Q: What surface of the target does this nanobody cover?

A: A helical face of the nucleotide exchange factor GrpE, where alanines and larger hydrophobic residues lie among acidic side chains. All structures and outcomes here are computed, not measured.

Q: The target sequence is: MSLSRPSTPRKEPERQQVDTRPPGADDLDPVTVEKRIQELVEALDAALLEWRALFRAHKEADRNFDQAYALAKINVDKDVPYNDRGQYATLETMDEREAKDIALEAFKYAEERLDAIKKALSAWQSLSNSIRAAYLNAR

The starting nanobody, numbered sequentially rather than by an antibody scheme, is: QVQLVESGGGLVQAEGSLRLSCLVSGDISIILSMGWYRQAPGKQREFVARINILDRIKYADSVRGRFTISKDNSKKTLYLQMGSLQPEDTAVYYCRLLSSGFYWGQGTQVTVSS

Here is the predicted structure of the unmutated complex.
């Protein structure tokens, strides 16, 4: 999976976001509609792969944090009062919490992107069907 | 096995510029965050800058406005453009990568003379 926006020219097609706007009244050209549908189908494939990868990363970071936190509580100095052991574990596992938070946010973003692509594709397919029906009825 | 190799350090005069690079190699599925830390002699390692998978950037207050973090995914490389360098910026600079675990580079020396 690609990450980054360097200042030099960028050729990363996976980081470009496909236009997810729904069709409007001016989108009646069948060639244009078919092109949009194909673009959205390709974007859907890429978005699903990204979603799967980020889902796995989210689950892994979550498990890693849970394990690190439990170990930190077990390994706390015996002189630390029982009620303070949670604060100790929190301080010892801030990096793992950061990883969990980043992975969750990235996963949620991928879900929102996937949903937007699905909705746009459905709207453009519906327009395509209406155009085809109008063409057949004109006979 | 993930490896991080820093480069671009060296000796520079105050107010000068340097660009650090960190090349990522090995098998890694997802990079959640990458960043730079630094450690001056006798001091603890401190945060400098990071960029995460959503391209959100954070800088330490001491470098904000002078340093710019960036990355090139096609080259699997993280960059730190350092401008307006001061003697206080003298340190070993380390690349850190966050994925399923944490990985550190071996560091590159930056020395800023007056």
């Amino acid at each position: 999976m690609s990450l980054s926006r360097p200042s030099t020219p960028r050729k990363e097609p996976e980081r470009q976001q496909v236009d997810t706007r729904p069709p409007g009244a001016d989108d009646l050209d069948p060639v244009t509609v078919e092109k949009r549908i194909q673009e959205l189908v390709e974007a859907l494939d890429a978005a699903l792969l990204e979603w799967r990868a980020l889902f796995r990363a989210h689950k892994e970071a979550d498990r890693n944090f849970d394990q690190a936190y439990a170990l930190a509580k077990i390994n706390v100095d015996k002189d630390v009062p029982y009620n303070d052991r949670g604060q100790y574990a929190t301080l010892e596992t801030m990096d793992e919490r950061e990883a969990k938070d980043i992975a969750l946010e990235a996963f949620k973003y991928a879900e929102e992107r996937l949903d937007a692509i699905k909705k746009a594709l459905s709207a453009w397919q519906s327009l395509s069907n209406s155009i085809r029906a109008a063409y057949l009825n004109a006979r | 096995q993930v490896q991080l190799v820093e480069s671009g350090g060296g000796l520079v005069q105050a107010e000068g510029s340097l660009r650090l690079s960190c090349l990522v190699s090995g098998d890694i599925s997802i990079i959640l965050s990458m960043g730079w830390y630094r450690q001056a002699p006798g001091k603890q390692r401190e945060f400098v800058a990071r960029i995460n998978i959503l391209d959100r950037i954070k800088y330490a207050d001491s470098v904000r406005g002078r340093f710019t973090i960036s990355k090139d995914n096609s080259k699997k490389t993280l960059y730190l453009q350092m401008g307006s360098l001061q003697p206080e910026d003298t340190a070993v600079y380390y690349c850190r990568l966050l994925s399923s675990g944490f990985y550190w580079g071996q560091g590159t020396q930056v020395t800023v003379s007056s």

Where do they meet?

A: Binder I30, L32 and L54 rest on hydrophobic patches, while binder R50, R56 and R96 pair with the target's acids.

Q: I'm tempted to drop the R96N, S100R design. Would I miss a better binder?

A: No, predicted binding declines sharply. In the reference, the best design so far, R96 forms salt bridges with target D95 and E98, and S100 contacts target E60. The variant cannot be placed reliably, leaving the cause unclear.

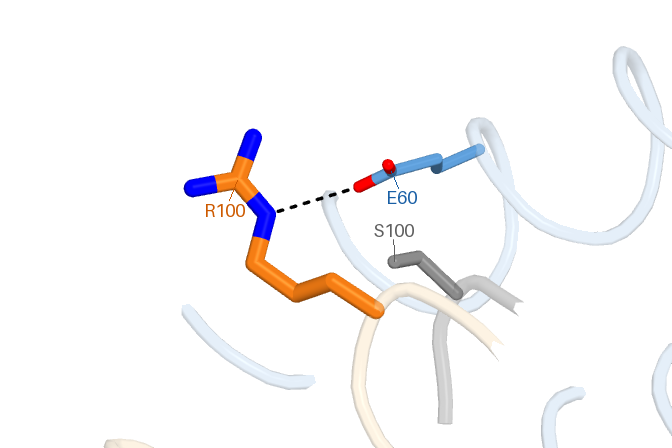
S100R near target E60, with the old side chain gray, the new one orange and target residues blue. The close-ups each come from a single predicted structure, whose polar contacts are dashed; the text counts only contacts that most of the models share.

Q: So if I introduce F102H, does binding go down?

A: No, it is predicted to go up. In CDR3, phenylalanine only grazes target D95 and E96, whereas histidine settles against D95 in a shifted pose. That closer fit may help, and F102H carries forward.

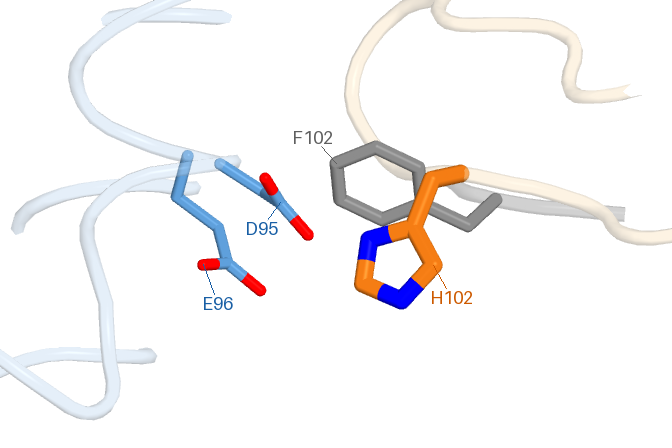
F102H beside target D95 and E96.

Q: Do I30Y, L32W, S100T and H102K compromise recognition?

A: No, predicted recognition is about the same. The pose shifts, W32 adds target A57, Y30 trades target A53 for L54, and K102 forms a salt bridge with target D95. T100 loses a backbone hydrogen bond to target N64, possibly offsetting any gains.

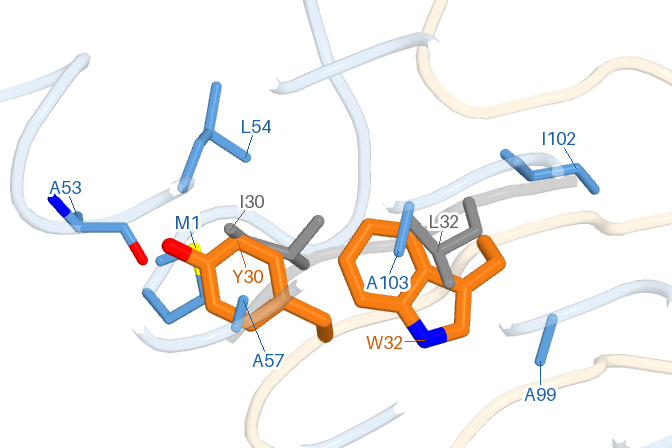
L32W and I30Y among target L54, A57, I102 and A103.

Q: Is the L32F, S33T, I53L, S100N design likely to gain or lose affinity?

A: Likely neither; predicted affinity holds. As the binder moves, F32 reaches target A57 and A61, and L53 meets target A103. Binder S99 takes over from position 100 in hydrogen bonding to target N64, but binder R96 and L98 release target E98.

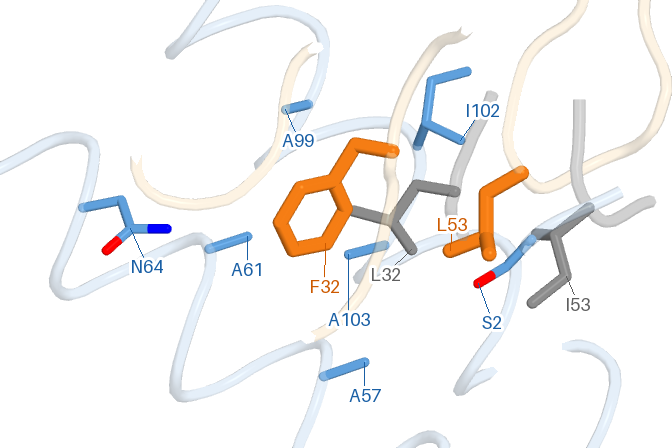
L32F and I53L near target A57, A61 and A103.

Q: Would I53K, L98R, S99N and S100N together bind better or worse than the reference?

A: Far worse, by prediction, with no dependable pose. The reference's L98 lies against target E98 and A99, and its S100 bonds to target N64. Disturbing this CDR3 stretch may hurt, but no mutation is isolated.

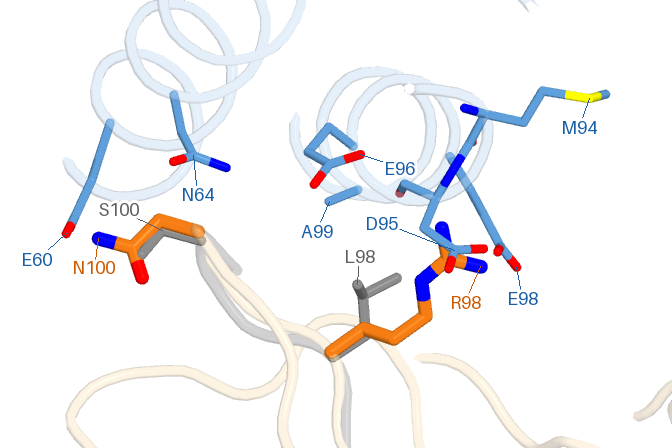
L98R and S100N overlaid on the earlier pose, near target N64, E98 and A99.

Q: Would skipping I30V with R50S mean missing a better binder?

A: Yes, keep it; predicted binding improves, making this the reference. In CDR1, the smaller V30 retains target A57 and gives up A53. Position 50 has no stable contact just before or after the change, so the contacts don't explain the gain.

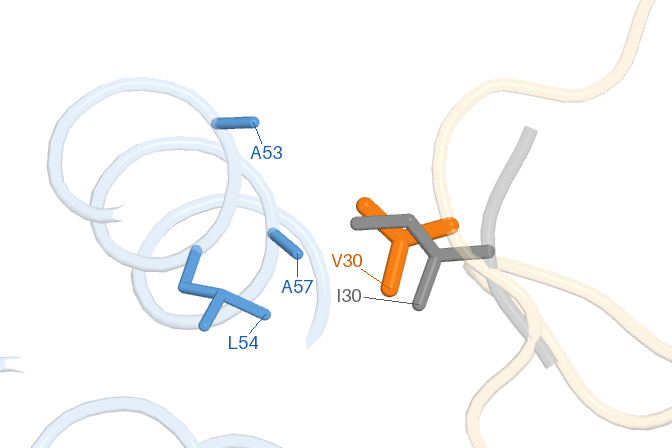
I30V beside target A53, L54 and A57.

Q: If I introduce N52T, does binding go down?

A: No, it is expected to hold steady. Either small polar residue in CDR2 rests on target I102, although the pose shifts. The reference stays.

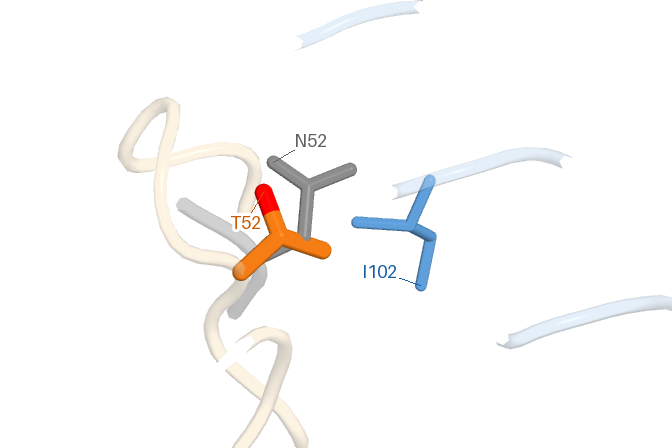
N52T beside target I102.

Q: Does R96S compromise recognition?

A: No, modelled recognition is essentially unaffected. The salt bridges to target D95 and E98 disappear, as does binder S100's bond to target N64 when the pose shifts. Those links appear dispensable here, though the reference keeps R96.

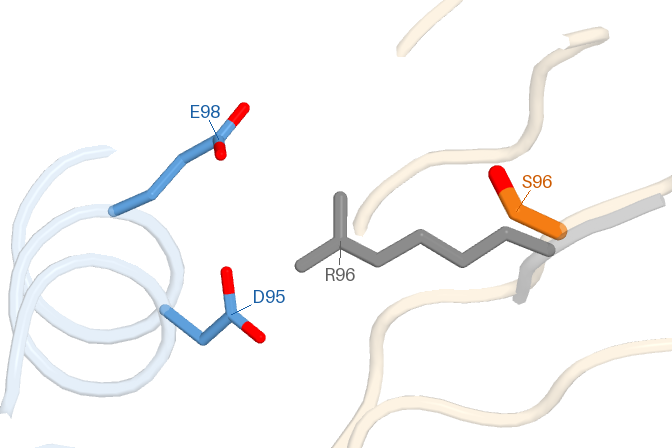
R96S beside target D95 and E98.

Q: Should V30A, D55F, R96N and L98F together gain or lose affinity?

A: They are predicted to lose a great deal, and no credible pose emerges. In the reference, D55 pairs with target R5, R96 with target D95 and E98, and V30 and L98 supply packing. Changing so many contacts may be too much.

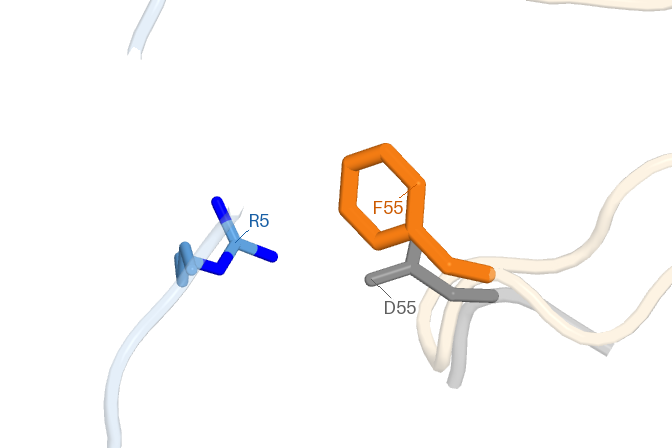
D55F overlaid on the earlier pose, near target R5.

Q: Would the S50R, N52T, L98S, H102F design bind better or worse?

A: Better, by prediction, and all four carry forward. In a shifted pose, R50 pairs with target E98, F102 lies against target D95 and E96, and T52 keeps target I102. Binder R56 adds packing on target E105. These gains may outweigh reduced packing at binder 98 and 32 and R96's lost bridge to E98.

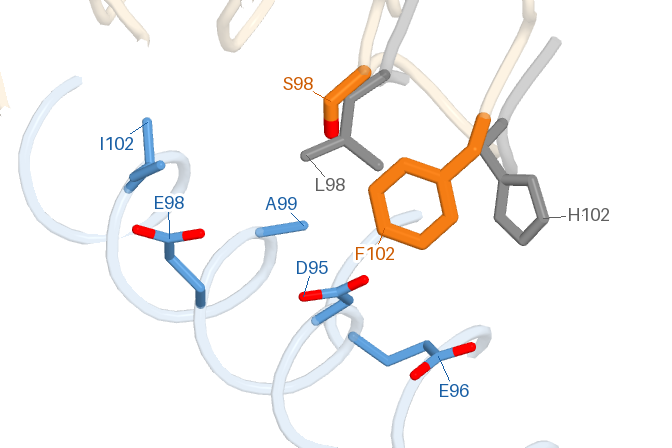
H102F and L98S near target D95, E96, E98 and A99.

Q: I'm tempted to drop L32F with S100A. Would I miss an improvement?

A: No, drop it; predicted binding declines. L32 touches target A103, while F32 also reaches target L54, A57 and A106, and A100 gains a backbone hydrogen bond to target N64. The pose shifts, but these added contacts don't explain the loss.

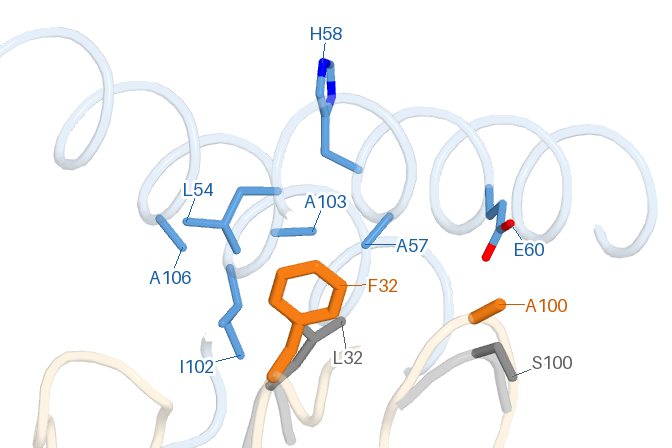
L32F and S100A near target A57, E60, A103 and A106.

Q: Do V30S, I31M, L32Y and S33D compromise recognition?

A: Yes, predicted recognition suffers badly, with no reliable placement. V30 and L32 normally cover target A53, A57 and A103, and a more polar CDR1 may suit those alanines poorly.

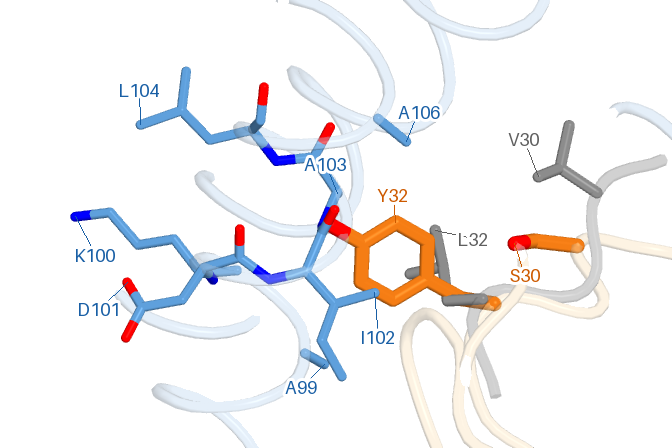
L32Y and V30S overlaid on the earlier pose, near target A99, I102 and A103.

Q: Is I57T likely to gain or lose affinity?

A: Likely neither; computed affinity holds. Neither side chain at this CDR2 position makes lasting contact with the target.

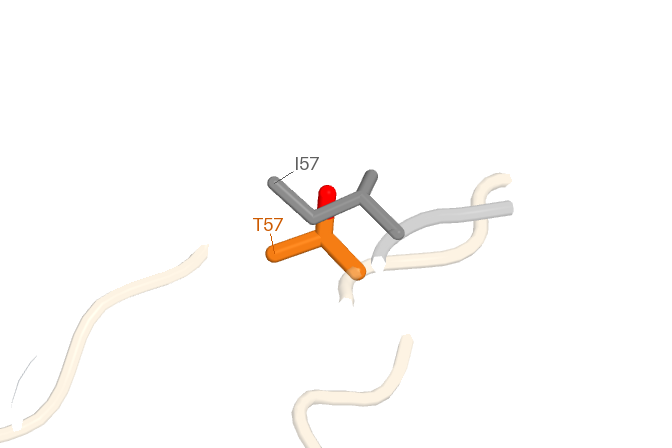
I57T, with no target residue close enough to draw.

Q: Would L32Q, R50W, L54N and S100Y together bind better or worse?

A: Far worse is the prediction, and the pose is uncertain. The design removes R50's charge opposite target E98 and both leucines covering target A103, A106 and Y109. Losing hydrophobic cover is one plausible cause.

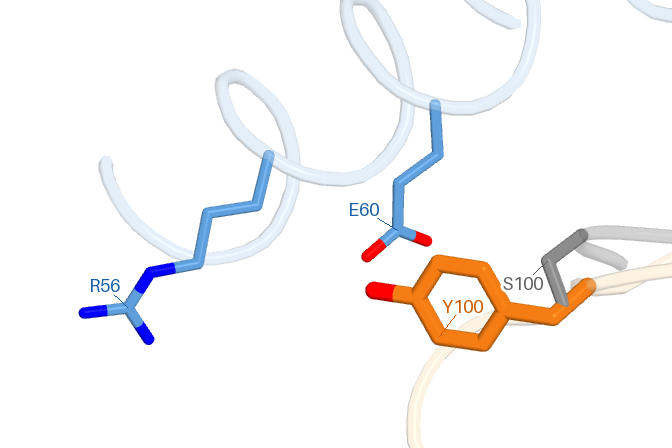
S100Y overlaid on the earlier pose, near target R56 and E60.

Q: If I leave out the S29A, T52I, L54N, R56S design, do I miss a better binder?

A: No, predicted binding falls steeply, without a trustworthy pose. Binder T52, L54 and R56 normally grip target I102, E105, A106 and Y109, including a salt bridge from R56 to E105. Replacing all three probably undoes that CDR2 patch.

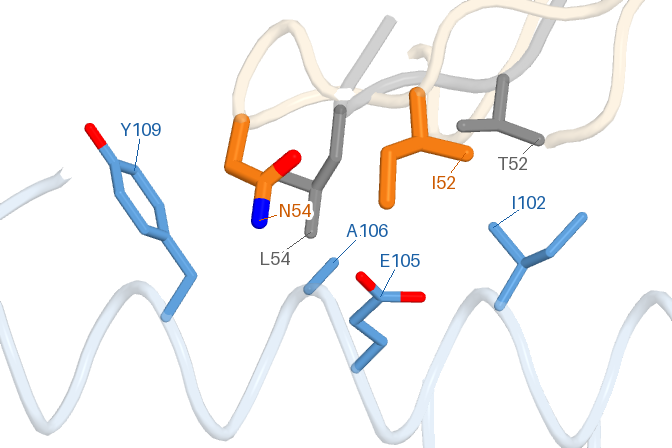
L54N and T52I near target I102, E105, A106 and Y109.

Q: So if I introduce L54R and D55T, does binding go down?

A: No, it is predicted to hold steady. Despite a shifted pose, R54 still covers target E105, A106 and Y109, perhaps because its hydrocarbon stem substitutes for leucine. Position 55 makes no stable contact in either design.

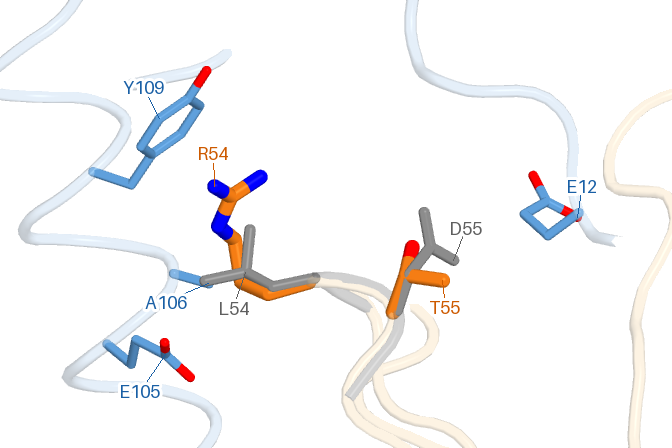
L54R and D55T near target E105, A106 and Y109, with the old binder overlaid on the new pose.

Q: Do I31L, L32F, I53R and D55V compromise recognition?

A: Yes, severely, in the prediction. F32 spreads across more of the target and R53 pairs with target E50, while positions 31 and 55 stay unengaged. However, the pose shifts, binder L54 loses target A106, and F102 loses target E96. The added bulk may displace the binder.

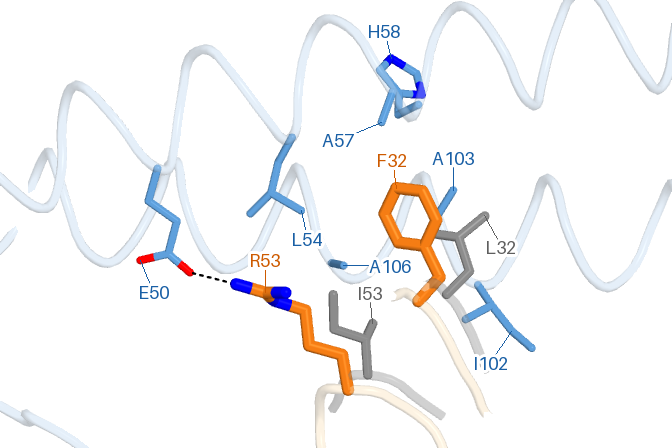
L32F and I53R near target E50, L54, H58 and A103.

Q: Is R50Y likely to gain or lose affinity?

A: Likely neither; affinity is expected to hold. In a shifted pose, tyrosine leans on target E98 and hydrogen bonds to it, plausibly compensating for the lost salt bridge.

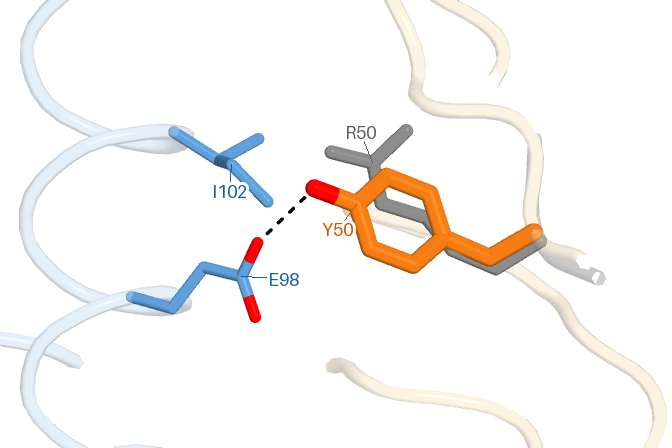
R50Y beside target E98 and I102.

Q: Which design is best overall?

A: The one carrying I30V, N52T and L98S, with positions 50 and 102 back at their starting residues. It is predicted to bind far better than the start, with moderate confidence in its interface.

Its sequence is: QVQLVESGGGLVQAEGSLRLSCLVSGDISVILSMGWYRQAPGKQREFVARITILDRIKYADSVRGRFTISKDNSKKTLYLQMGSLQPEDTAVYYCRLSSSGFYWGQGTQVTVSS

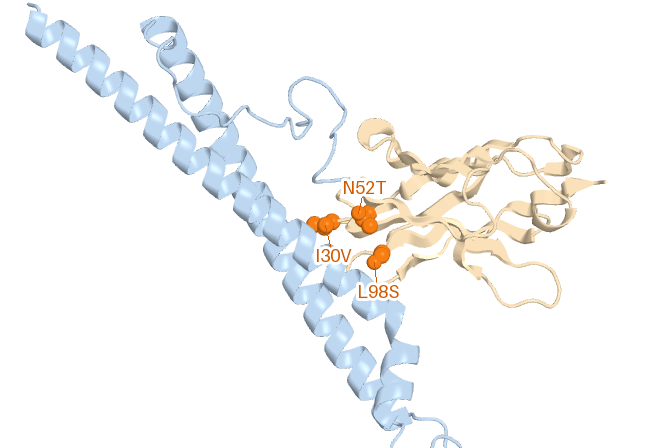
The final complex, with the target pale blue, the binder pale orange and side chains that differ from the start as orange spheres.

Q: What does this target want from a binder?

A: The predictions favor modest hydrophobic side chains at binder 30 and 32, over target A53, A57 and A103. In CDR2, they favor a small polar residue at 52 against target I102, and leucine or arginine at 54 against target A106 and Y109. Along the acidic edge, arginine or tyrosine at 50 meets target E98, binder R56 pairs with target E105, and a ring at binder 102 rests on target D95. Binder R96's salt bridges appear optional.

The predictions discourage making CDR1 broadly polar or replacing several CDR2 contacts at once, though that evidence comes from combined mutations. Designs with an aromatic residue at 32 never improve, even when it touches more of the target.